Side-chain swaps in a minibinder for Pseudomonas acireductone dioxygenase

The target is acireductone dioxygenase (ARD) from Pseudomonas.

Target sequence: MSSLFVYHVSSPEVPLKVLNHLEDIAPTLAEQGITFERWPVSAAVAAGGSSEQVLASCQASLEQLARQRQVSVQQVISLDRPAEAGVGLLSEEHHHAGDEVRWFVAGRGLLYLRKEEYVYAVLCEKHDLISLPAGTAQWFDVGEHPYLVAIRLSASADELRAVVSGDGLASRFPRLDD

Starting binder sequence: GYAEIMMGPFRLIREARRAGFPDEEISELGREMDDAFDELDELEEKGKFKEEDLEELNRRLLRRIKRRAQ

This is the structural model for those sequences.
């Protein structure tokens, strides 16, 4: 079950709004140009599996998604134990030059999105698909004890190179282990 | 608060690791949590989801951790 926490940048201690239903979450994010939808996972996928195993398990869905959205797989995130920071796991505010689609296949992660004076914290879970326009300021928190599989798709790998930005705001917002 | 209830699954994985569960059993717990949330999704689709269902899920998973630790 997915959740959306909306904050004002000046008050990271308490959300202005908490939404727990897709029919509320999706329209709220859509007002900010972000598409959030359910893309069901039919395969049994466990975190910690290799990229090859994950892709094989999700092949039919990925082919449909790639065709529908004109994207291809650029990265598989598969974590069942502590991991070092890396591409797609960056906890500092950053953006990408191109559009990104992120599909959650197992487990969960907390995706923060900054839009002007508001911060949108999306607790993404299995079955969630989020489409992030180019330039969307973001950071991602998987916790010290992660359990998740997520697949990142875009038109090309160069479009998902992280450009670190911002003013240190990300450090003021709640982390999963706080 | 409600935010703390929604973060419960992250705490459960942390508690299992602190109790010394091996990686294989942590992965099994993660799969069980995914299955349990699929059940909650079904309740939500039927218009029958309540906050108490999430609290009960968290308690159920915690009891499984405690039994395993014994």
């Amino acid at each position: 079950m997915s959740s959306l926490f909306v904050y004002h940048v000046s008050s990271p201690e308490v959300p202005l709004k908490v939404l727990n239903h897709l029919e509320d979450i999706a329209p709220t994010l859509a007002e900010q140009g972000i598409t959030f939808e359910r893309w069901p996972v039919s395969a049994a996928v466990a975190a910690g599996g290799s990229s090859e195993q994950v892709l094989a398990s999700c092949q039919a869905s990925l082919e449909q998604l790639a065709r529908q959205r004109q994207v291809s797989v650029q990265q598989v995130i598969s974590l069942d134990r502590p991991a070092e920071a890396g591409v797609g796991l960056l906890s500092e505010e950053h953006h990408h030059a191109g559009d990104e689609v992120r599909w959650f296949v197992a487990g969960r992660g907390l995706l923060y999105l900054r839009k002007e004076e508001y911060v949108y914290a999306v607790l993404c879970e299995k079955h969630d698909l989020i489409s992030l326009p180019a330039g969307t300021a973001q950071w991602f928190d998987v916790g010290e004890h992660p359990y998740l599989v997520a697949i990142r798709l875009s038109a090309s790998a160069d479009e998902l190179r992280a450009v670190v930005s911002g003013d240190g705001l990300a450090s003021r917002f709640p982390r999963l282990d706080d | 608060g409600y935010a703390e209830i929604m973060m419960g699954p992250f705490r459960l994985i942390r508690e299992a690791r602190r109790a010394g569960f091996p990686d294989e059993e942590i992965s099994e717990l993660g799969r069980e949590m995914d299955d349990a949330f699929d059940e909650l999704d079904e309740l939500e689709e039927k218009g029958k989801f309540k906050e108490e269902d999430l609290e009960e899920l968290n308690r159920r998973l915690l009891r499984r951790i405690k039994r395993r630790a014994q």

All structures and binding effects described here come from computation, and none is an experimental observation.

Design 1. Arg17Ser, in the binder's first helix, is predicted to favor binding strongly. Arg17 reaches the backbone of target Asp80 and lies against target Arg81 and His145. Serine keeps only His145, now with a hydrogen bond, while binder Arg18 gains a bond to the backbone of target Asp177. Removing a long cation from beside Arg81 plausibly helps. This design becomes the baseline.

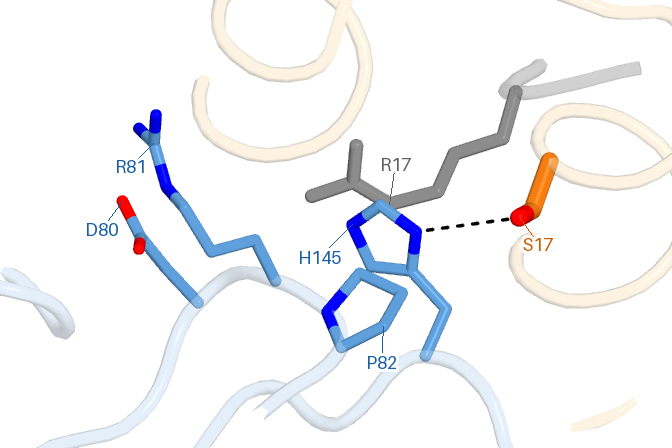
Arg17Ser with target Asp80, Arg81, Pro82 and His145; in the close-ups the old side chain is gray, the new one orange and target residues blue. The close-ups each come from a single predicted structure, whose polar contacts are dashed; only those that persist from model to model count as bonds in the text.

Design 2. For Pro9Asp, the predicted change in binding is a large decrease. Pro9, in the first helix, rests against target Arg108, whereas aspartate finds no lasting partner despite its complementary charge. The loss of that nonpolar contact may contribute. The baseline keeps proline.

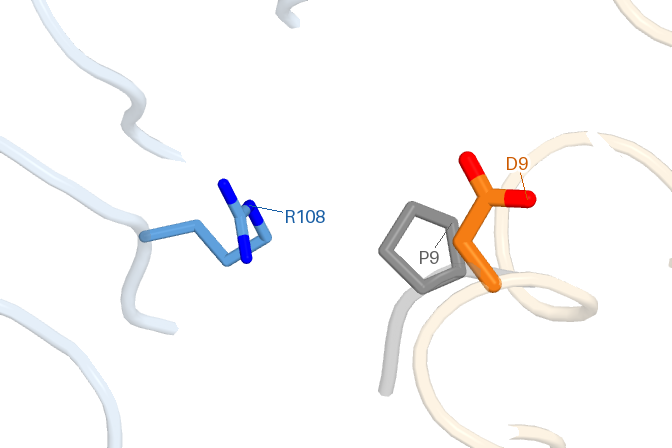
Pro9Asp with target Arg108.

Design 3. The Ser27Gln variant is modelled as binding far more weakly than the baseline. Ser27, in the second helix, hydrogen-bonds to both the side chain and backbone of target Asp80. Glutamine merely touches that residue, and the binder moves, taking its Phe10 off target Gly109 and Leu123. The longer side chain probably fits poorly here, and serine stays.

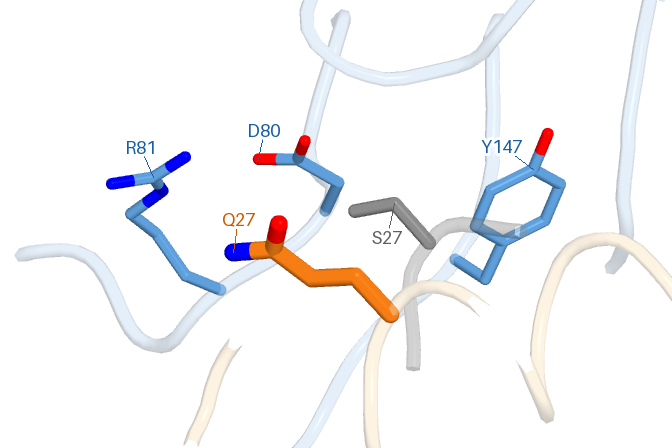
Ser27Gln with target Asp80, Arg81 and Tyr147.

Design 4. Gly30Asn, in the second helix, favors binding in the prediction. Glycine only grazes target Tyr147, while asparagine lies against the ring and hydrogen-bonds to the backbone of target His145. It appears to fill an empty spot with a suitable polar group. Binder Arg11 also reaches target Asp178, though binder Pro9 leaves target Arg108. This is the new baseline.

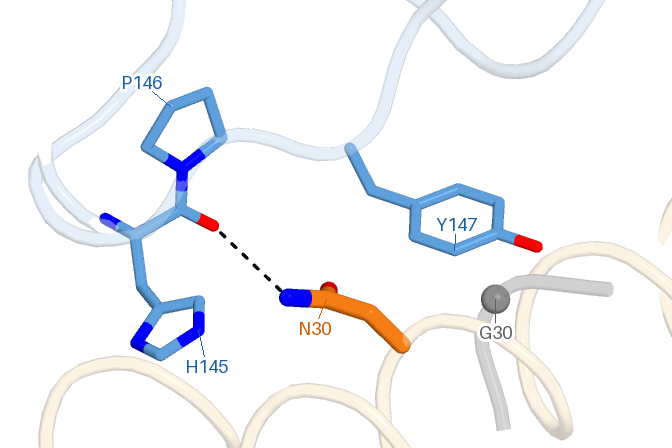
Gly30Asn with target His145, Pro146 and Tyr147.

Design 5. For Ile5Leu + Asp23Asn, the computed change in binding is an increase. Binder position 5 has no persistent contact with either side chain. In the second helix, Asp23 only touches target His145, whereas Asn23 hydrogen-bonds to it and meets target Arg81. Binder Ser17 regains its bond to His145, and binder Asn30 bonds to target Arg108. The contacts point toward position 23, but neither swap is tested alone, so both enter the baseline with shared credit.

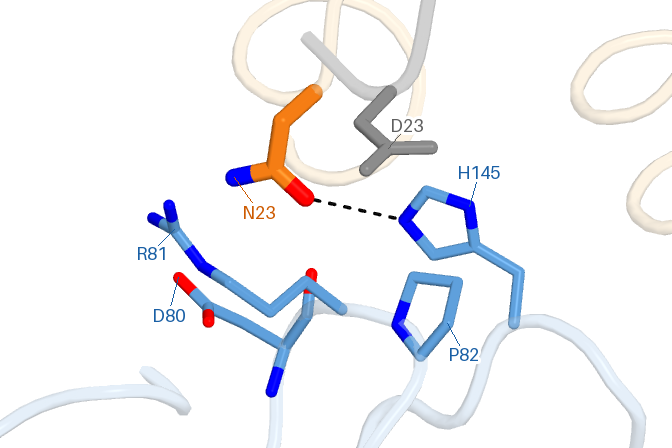
Asp23Asn with target Asp80, Arg81, Pro82 and His145.

Design 6. With Phe37Tyr, predicted binding is much weaker than the baseline's. Phe37, in the second helix, contacts target Met1 and Glu125, and tyrosine retains only Glu125. Binder Asn30 also loses its bond to target Arg108. The added hydroxyl may be hard to accommodate at this spot, and phenylalanine is retained.

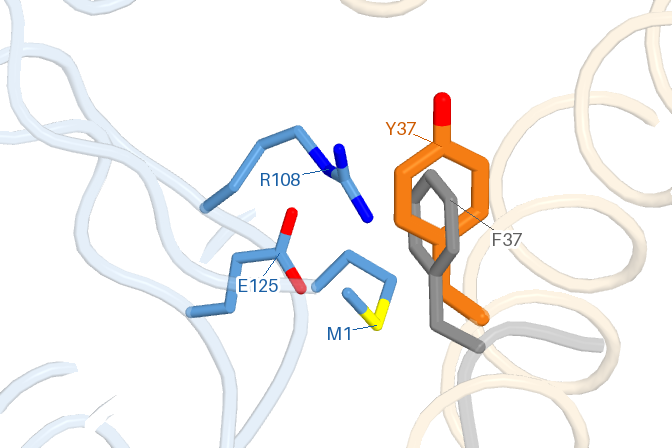
Phe37Tyr with target Met1, Arg108 and Glu125.

Design 7. Arg18Asn, in the first helix, is expected to disfavor binding strongly. Arg18 forms a salt bridge with target Glu144, which the short, neutral asparagine cannot replace. Binder Arg14 lets go of Glu144 too, suggesting that the bridge steadies this part of the helix. The baseline is unchanged.

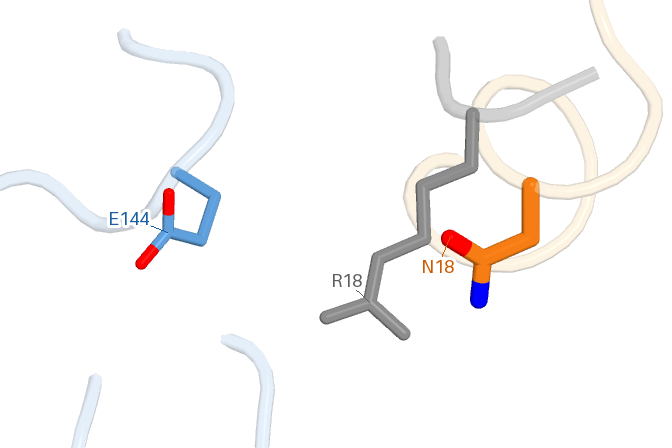
Arg18Asn with target Glu144.

Design 8. Arg11Ala brings a large decrease in predicted binding. Arg11 extends from the first helix to Asp178 at the target's acidic C-terminus, while alanine only brushes target Asp177. Both reach and positive charge are lost, and either could matter. Arginine stays.

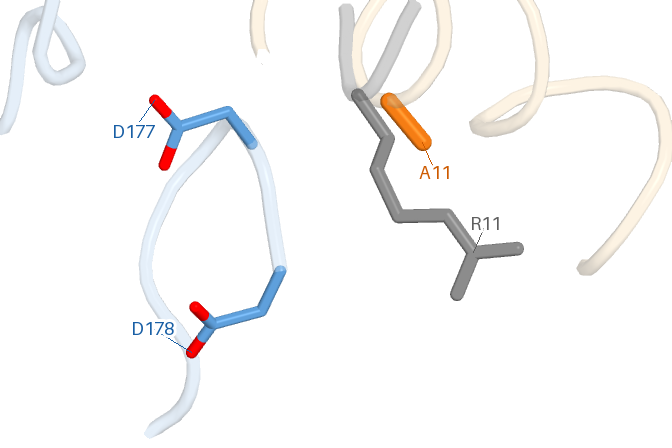
Arg11Ala with target Asp177 and Asp178.

Design 9. The Tyr2Val variant is computed to bind more weakly than the baseline. Both residues touch target Asn20 from the start of the first helix, so the direct contacts do not explain the drop. Valine does offer less surface, and elsewhere binder Phe37 leaves target Met1 and binder Asn23 loses its bond to target His145. The swap is not kept.

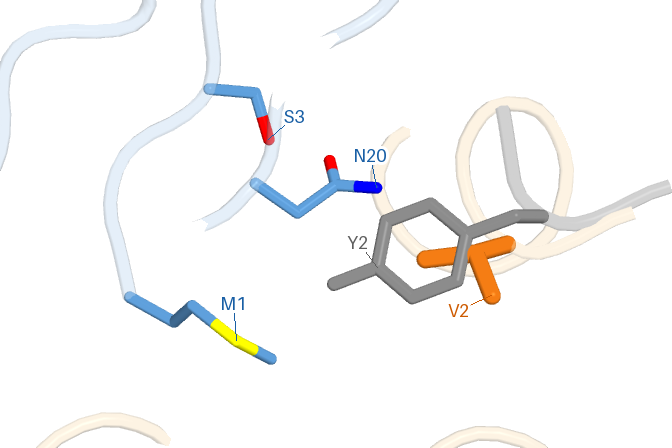
Tyr2Val with target Met1, Ser3 and Asn20.

Design 10. Asp34Asn, in the second helix, has a roughly neutral influence on predicted binding. Asp34 bonds to the backbone of target Gly107 and forms a salt bridge with target Arg108, but sits near the similarly charged target Glu125. Asparagine instead hydrogen-bonds to Arg108 and touches target Tyr147. Lost attraction and relieved repulsion may cancel out. The baseline keeps aspartate.

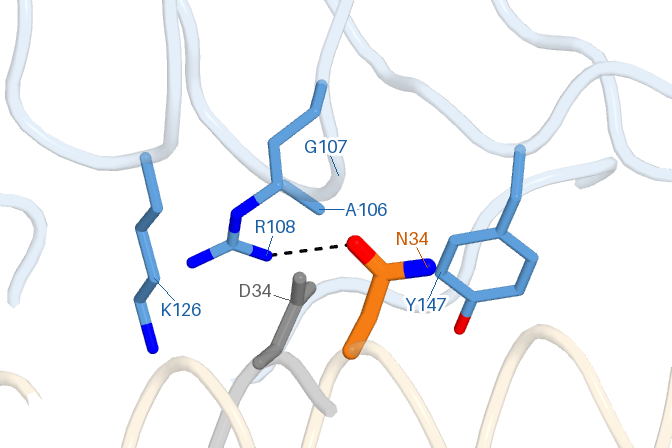
Asp34Asn with target Ala106, Gly107, Arg108, Lys126 and Tyr147.

Design 11. For Arg11Phe, the modelled change in binding is a steep decrease. Like alanine, phenylalanine gives up target Asp178 and makes only glancing contact with target Asp177. Since restoring bulk does not help, the acidic tail probably prefers arginine's charge and hydrogen-bond donors. Arg11 remains.

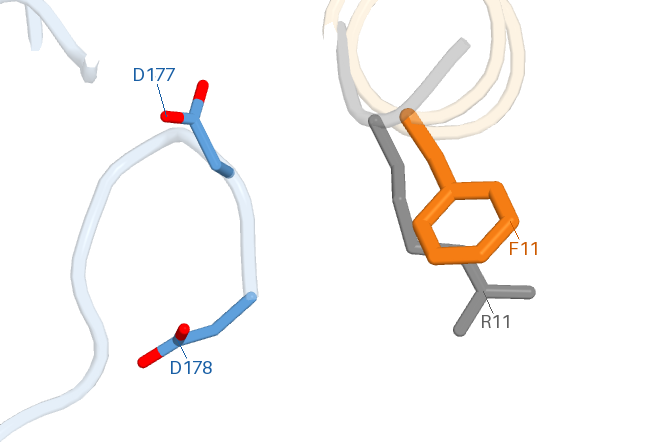
Arg11Phe with target Asp177 and Asp178.

Design 12. The Phe10Trp variant falls far below the baseline in predicted binding. From the first helix, Phe10 nestles among target Arg108, Leu123, Leu176 and Asp177. Tryptophan holds only Arg108, losing both leucines. The larger ring seems too big for this partly hydrophobic site, and the swap is dropped.

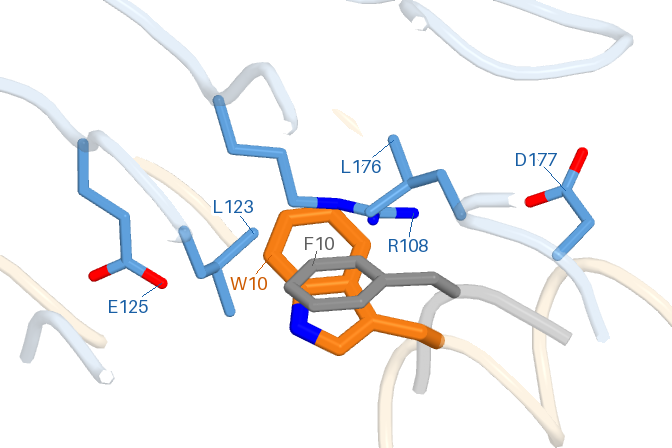
Phe10Trp with target Arg108, Leu123, Glu125, Leu176 and Asp177.

Design 13. Arg14His, in the first helix, strongly disfavors binding in the model. Both side chains touch target Glu144 and Asp177, but only arginine hydrogen-bonds to the Asp177 backbone. Histidine is shorter and mostly uncharged, which likely suits these acidic neighbors less well. Arginine is retained.

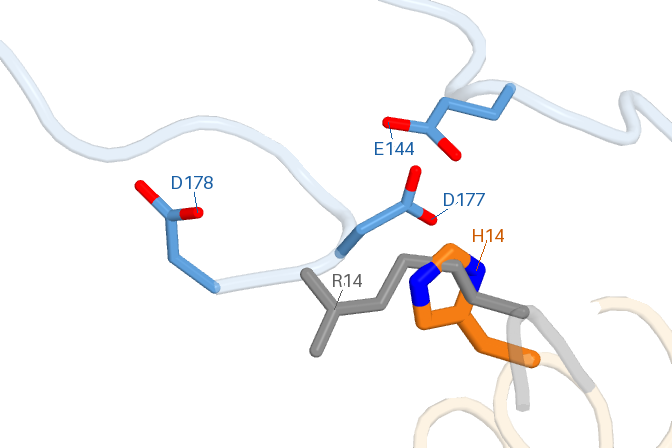
Arg14His with target Glu144, Asp177 and Asp178.

Design 14. For Arg31Gln, predicted binding shows essentially no change. Arg31, in the second helix, just skims target Tyr147, and glutamine is similarly loose against target Ala46 and Tyr147. The charge appears to contribute little, and the baseline stands.

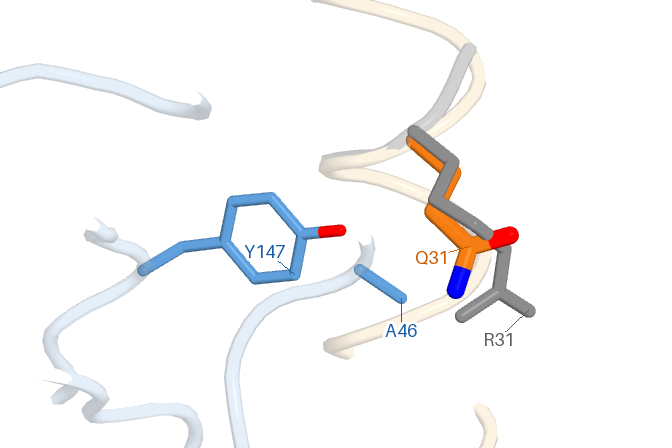
Arg31Gln with target Ala46 and Tyr147.

Design 15. The Arg31Met variant is predicted to bind on par with the baseline. Methionine, like arginine, makes only faint contact with target Tyr147. Charged, polar and nonpolar residues now fare alike, as fits a position at the rim of the interface. Arg31 stays.

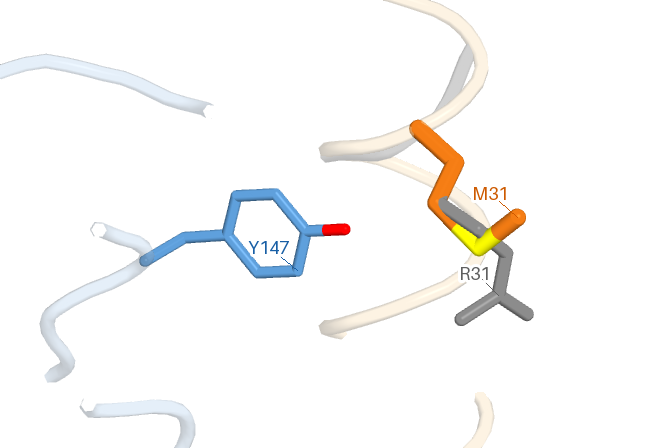
Arg31Met with target Tyr147.

Design 16. Ser27Met + Asp34Gln, both in the second helix, is predicted to disfavor binding heavily. In the baseline, Ser27 now only grazes target Asp80 and Tyr147, while Asp34 holds target Gly107 and Arg108. The variant cannot be placed reliably on the target, so its contacts are unknown. Crowding at position 27 would agree with Design 3, but either swap could be responsible. Neither is kept.

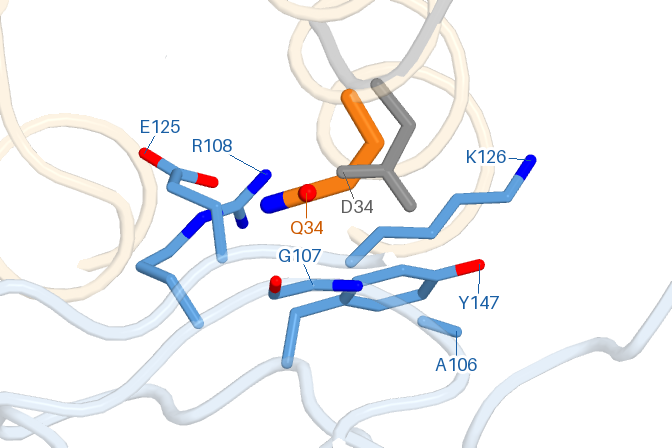
Asp34Gln, with the variant laid onto the earlier design's pose, beside target Ala106, Gly107, Arg108, Glu125, Lys126 and Tyr147.

Design 17. For Arg14Phe + Asp34Tyr, computed binding decreases sharply. Phe14 still touches target Asp177 but loses the backbone bond and target Glu144. Tyr34 leans on target Gly107 and Tyr147 without aspartate's hydrogen bond or salt bridge. The binder repositions, and its Tyr2, Met6 and Met7 leave target Asn20, Met1 and Phe5, respectively. Replacing charged anchors with rings is a plausible cause, though the two effects cannot be separated. The baseline is unchanged.

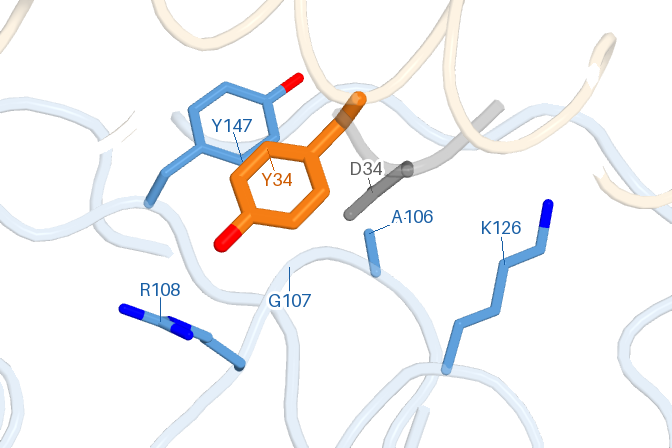
Asp34Tyr with target Ala106, Gly107, Arg108, Lys126 and Tyr147.

Design 18. The Glu44Gln variant is predicted to bind more strongly than the baseline. Glu44, late in the second helix, hydrogen-bonds to target His21. Glutamine stays against His21 but bonds to the backbone of target Asn20, probably because its amide can donate a hydrogen bond where a carboxylate cannot. Binder Tyr2 gains a bond to target Ser3, while binder Asp41 loses one to the backbone of target Met1. The swap is kept.

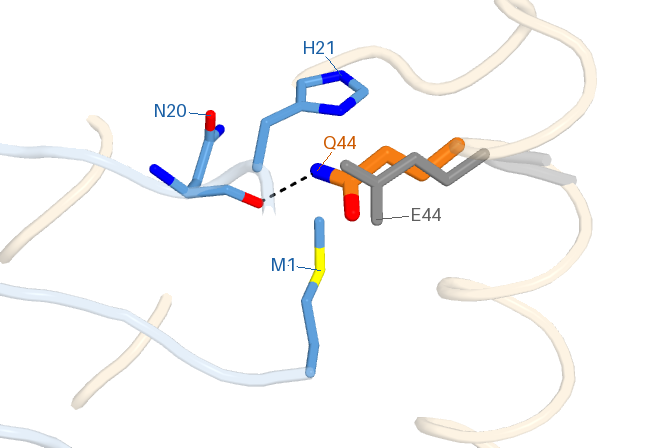
Glu44Gln with target Met1, Asn20 and His21.

The best design overall is Design 18, which carries Ile5Leu + Arg17Ser + Asp23Asn + Gly30Asn + Glu44Gln. It is predicted to bind far better than the starting binder, and its interface is modelled with confidence.

Final binder sequence: GYAELMMGPFRLIREASRAGFPNEEISELNREMDDAFDELDELQEKGKFKEEDLEELNRRLLRRIKRRAQ

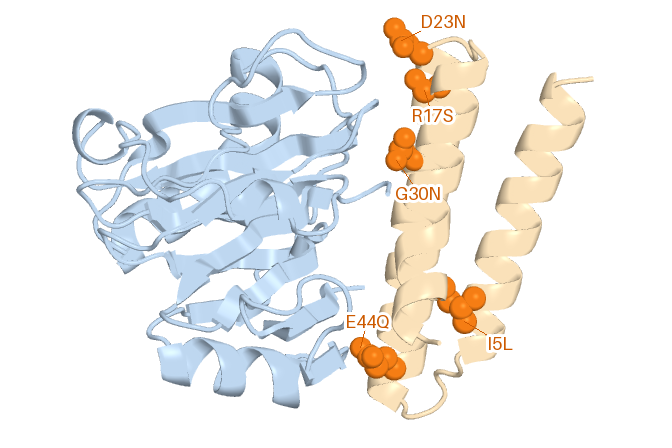
The whole final complex, with the target in pale blue, the binder in pale orange and the side chains that differ from the start as orange spheres.

Against this target, the predictions favor a closely fitted nonpolar face flanked by polar anchors. Binder Phe10 belongs against target Leu123 and Leu176, and binder Phe37 beside target Glu125, both as phenylalanine. Binder Tyr2, near target Asn20, does better than valine. Binder Met6 and Met7 extend the nonpolar face over target Met1 and Phe5, although they are untested. Arginines at binder positions 11, 14 and 18 suit the acidic patch of target Glu144, Asp177 and Asp178.

Around target His145 and Tyr147, the predictions favor small, neutral hydrogen-bonding residues: binder Ser17, Asn30 and possibly Asn23. Glutamine is preferred to glutamate at binder position 44, by the backbone of target Asn20. Position 34 accepts aspartate or asparagine facing target Arg108, and position 31 tolerates both replacements tried. The changes to avoid are larger rings at binder positions 10 and 37, long side chains at 27, aspartate at 9, a return to arginine at 17, and removal of the arginines facing the acidic patch.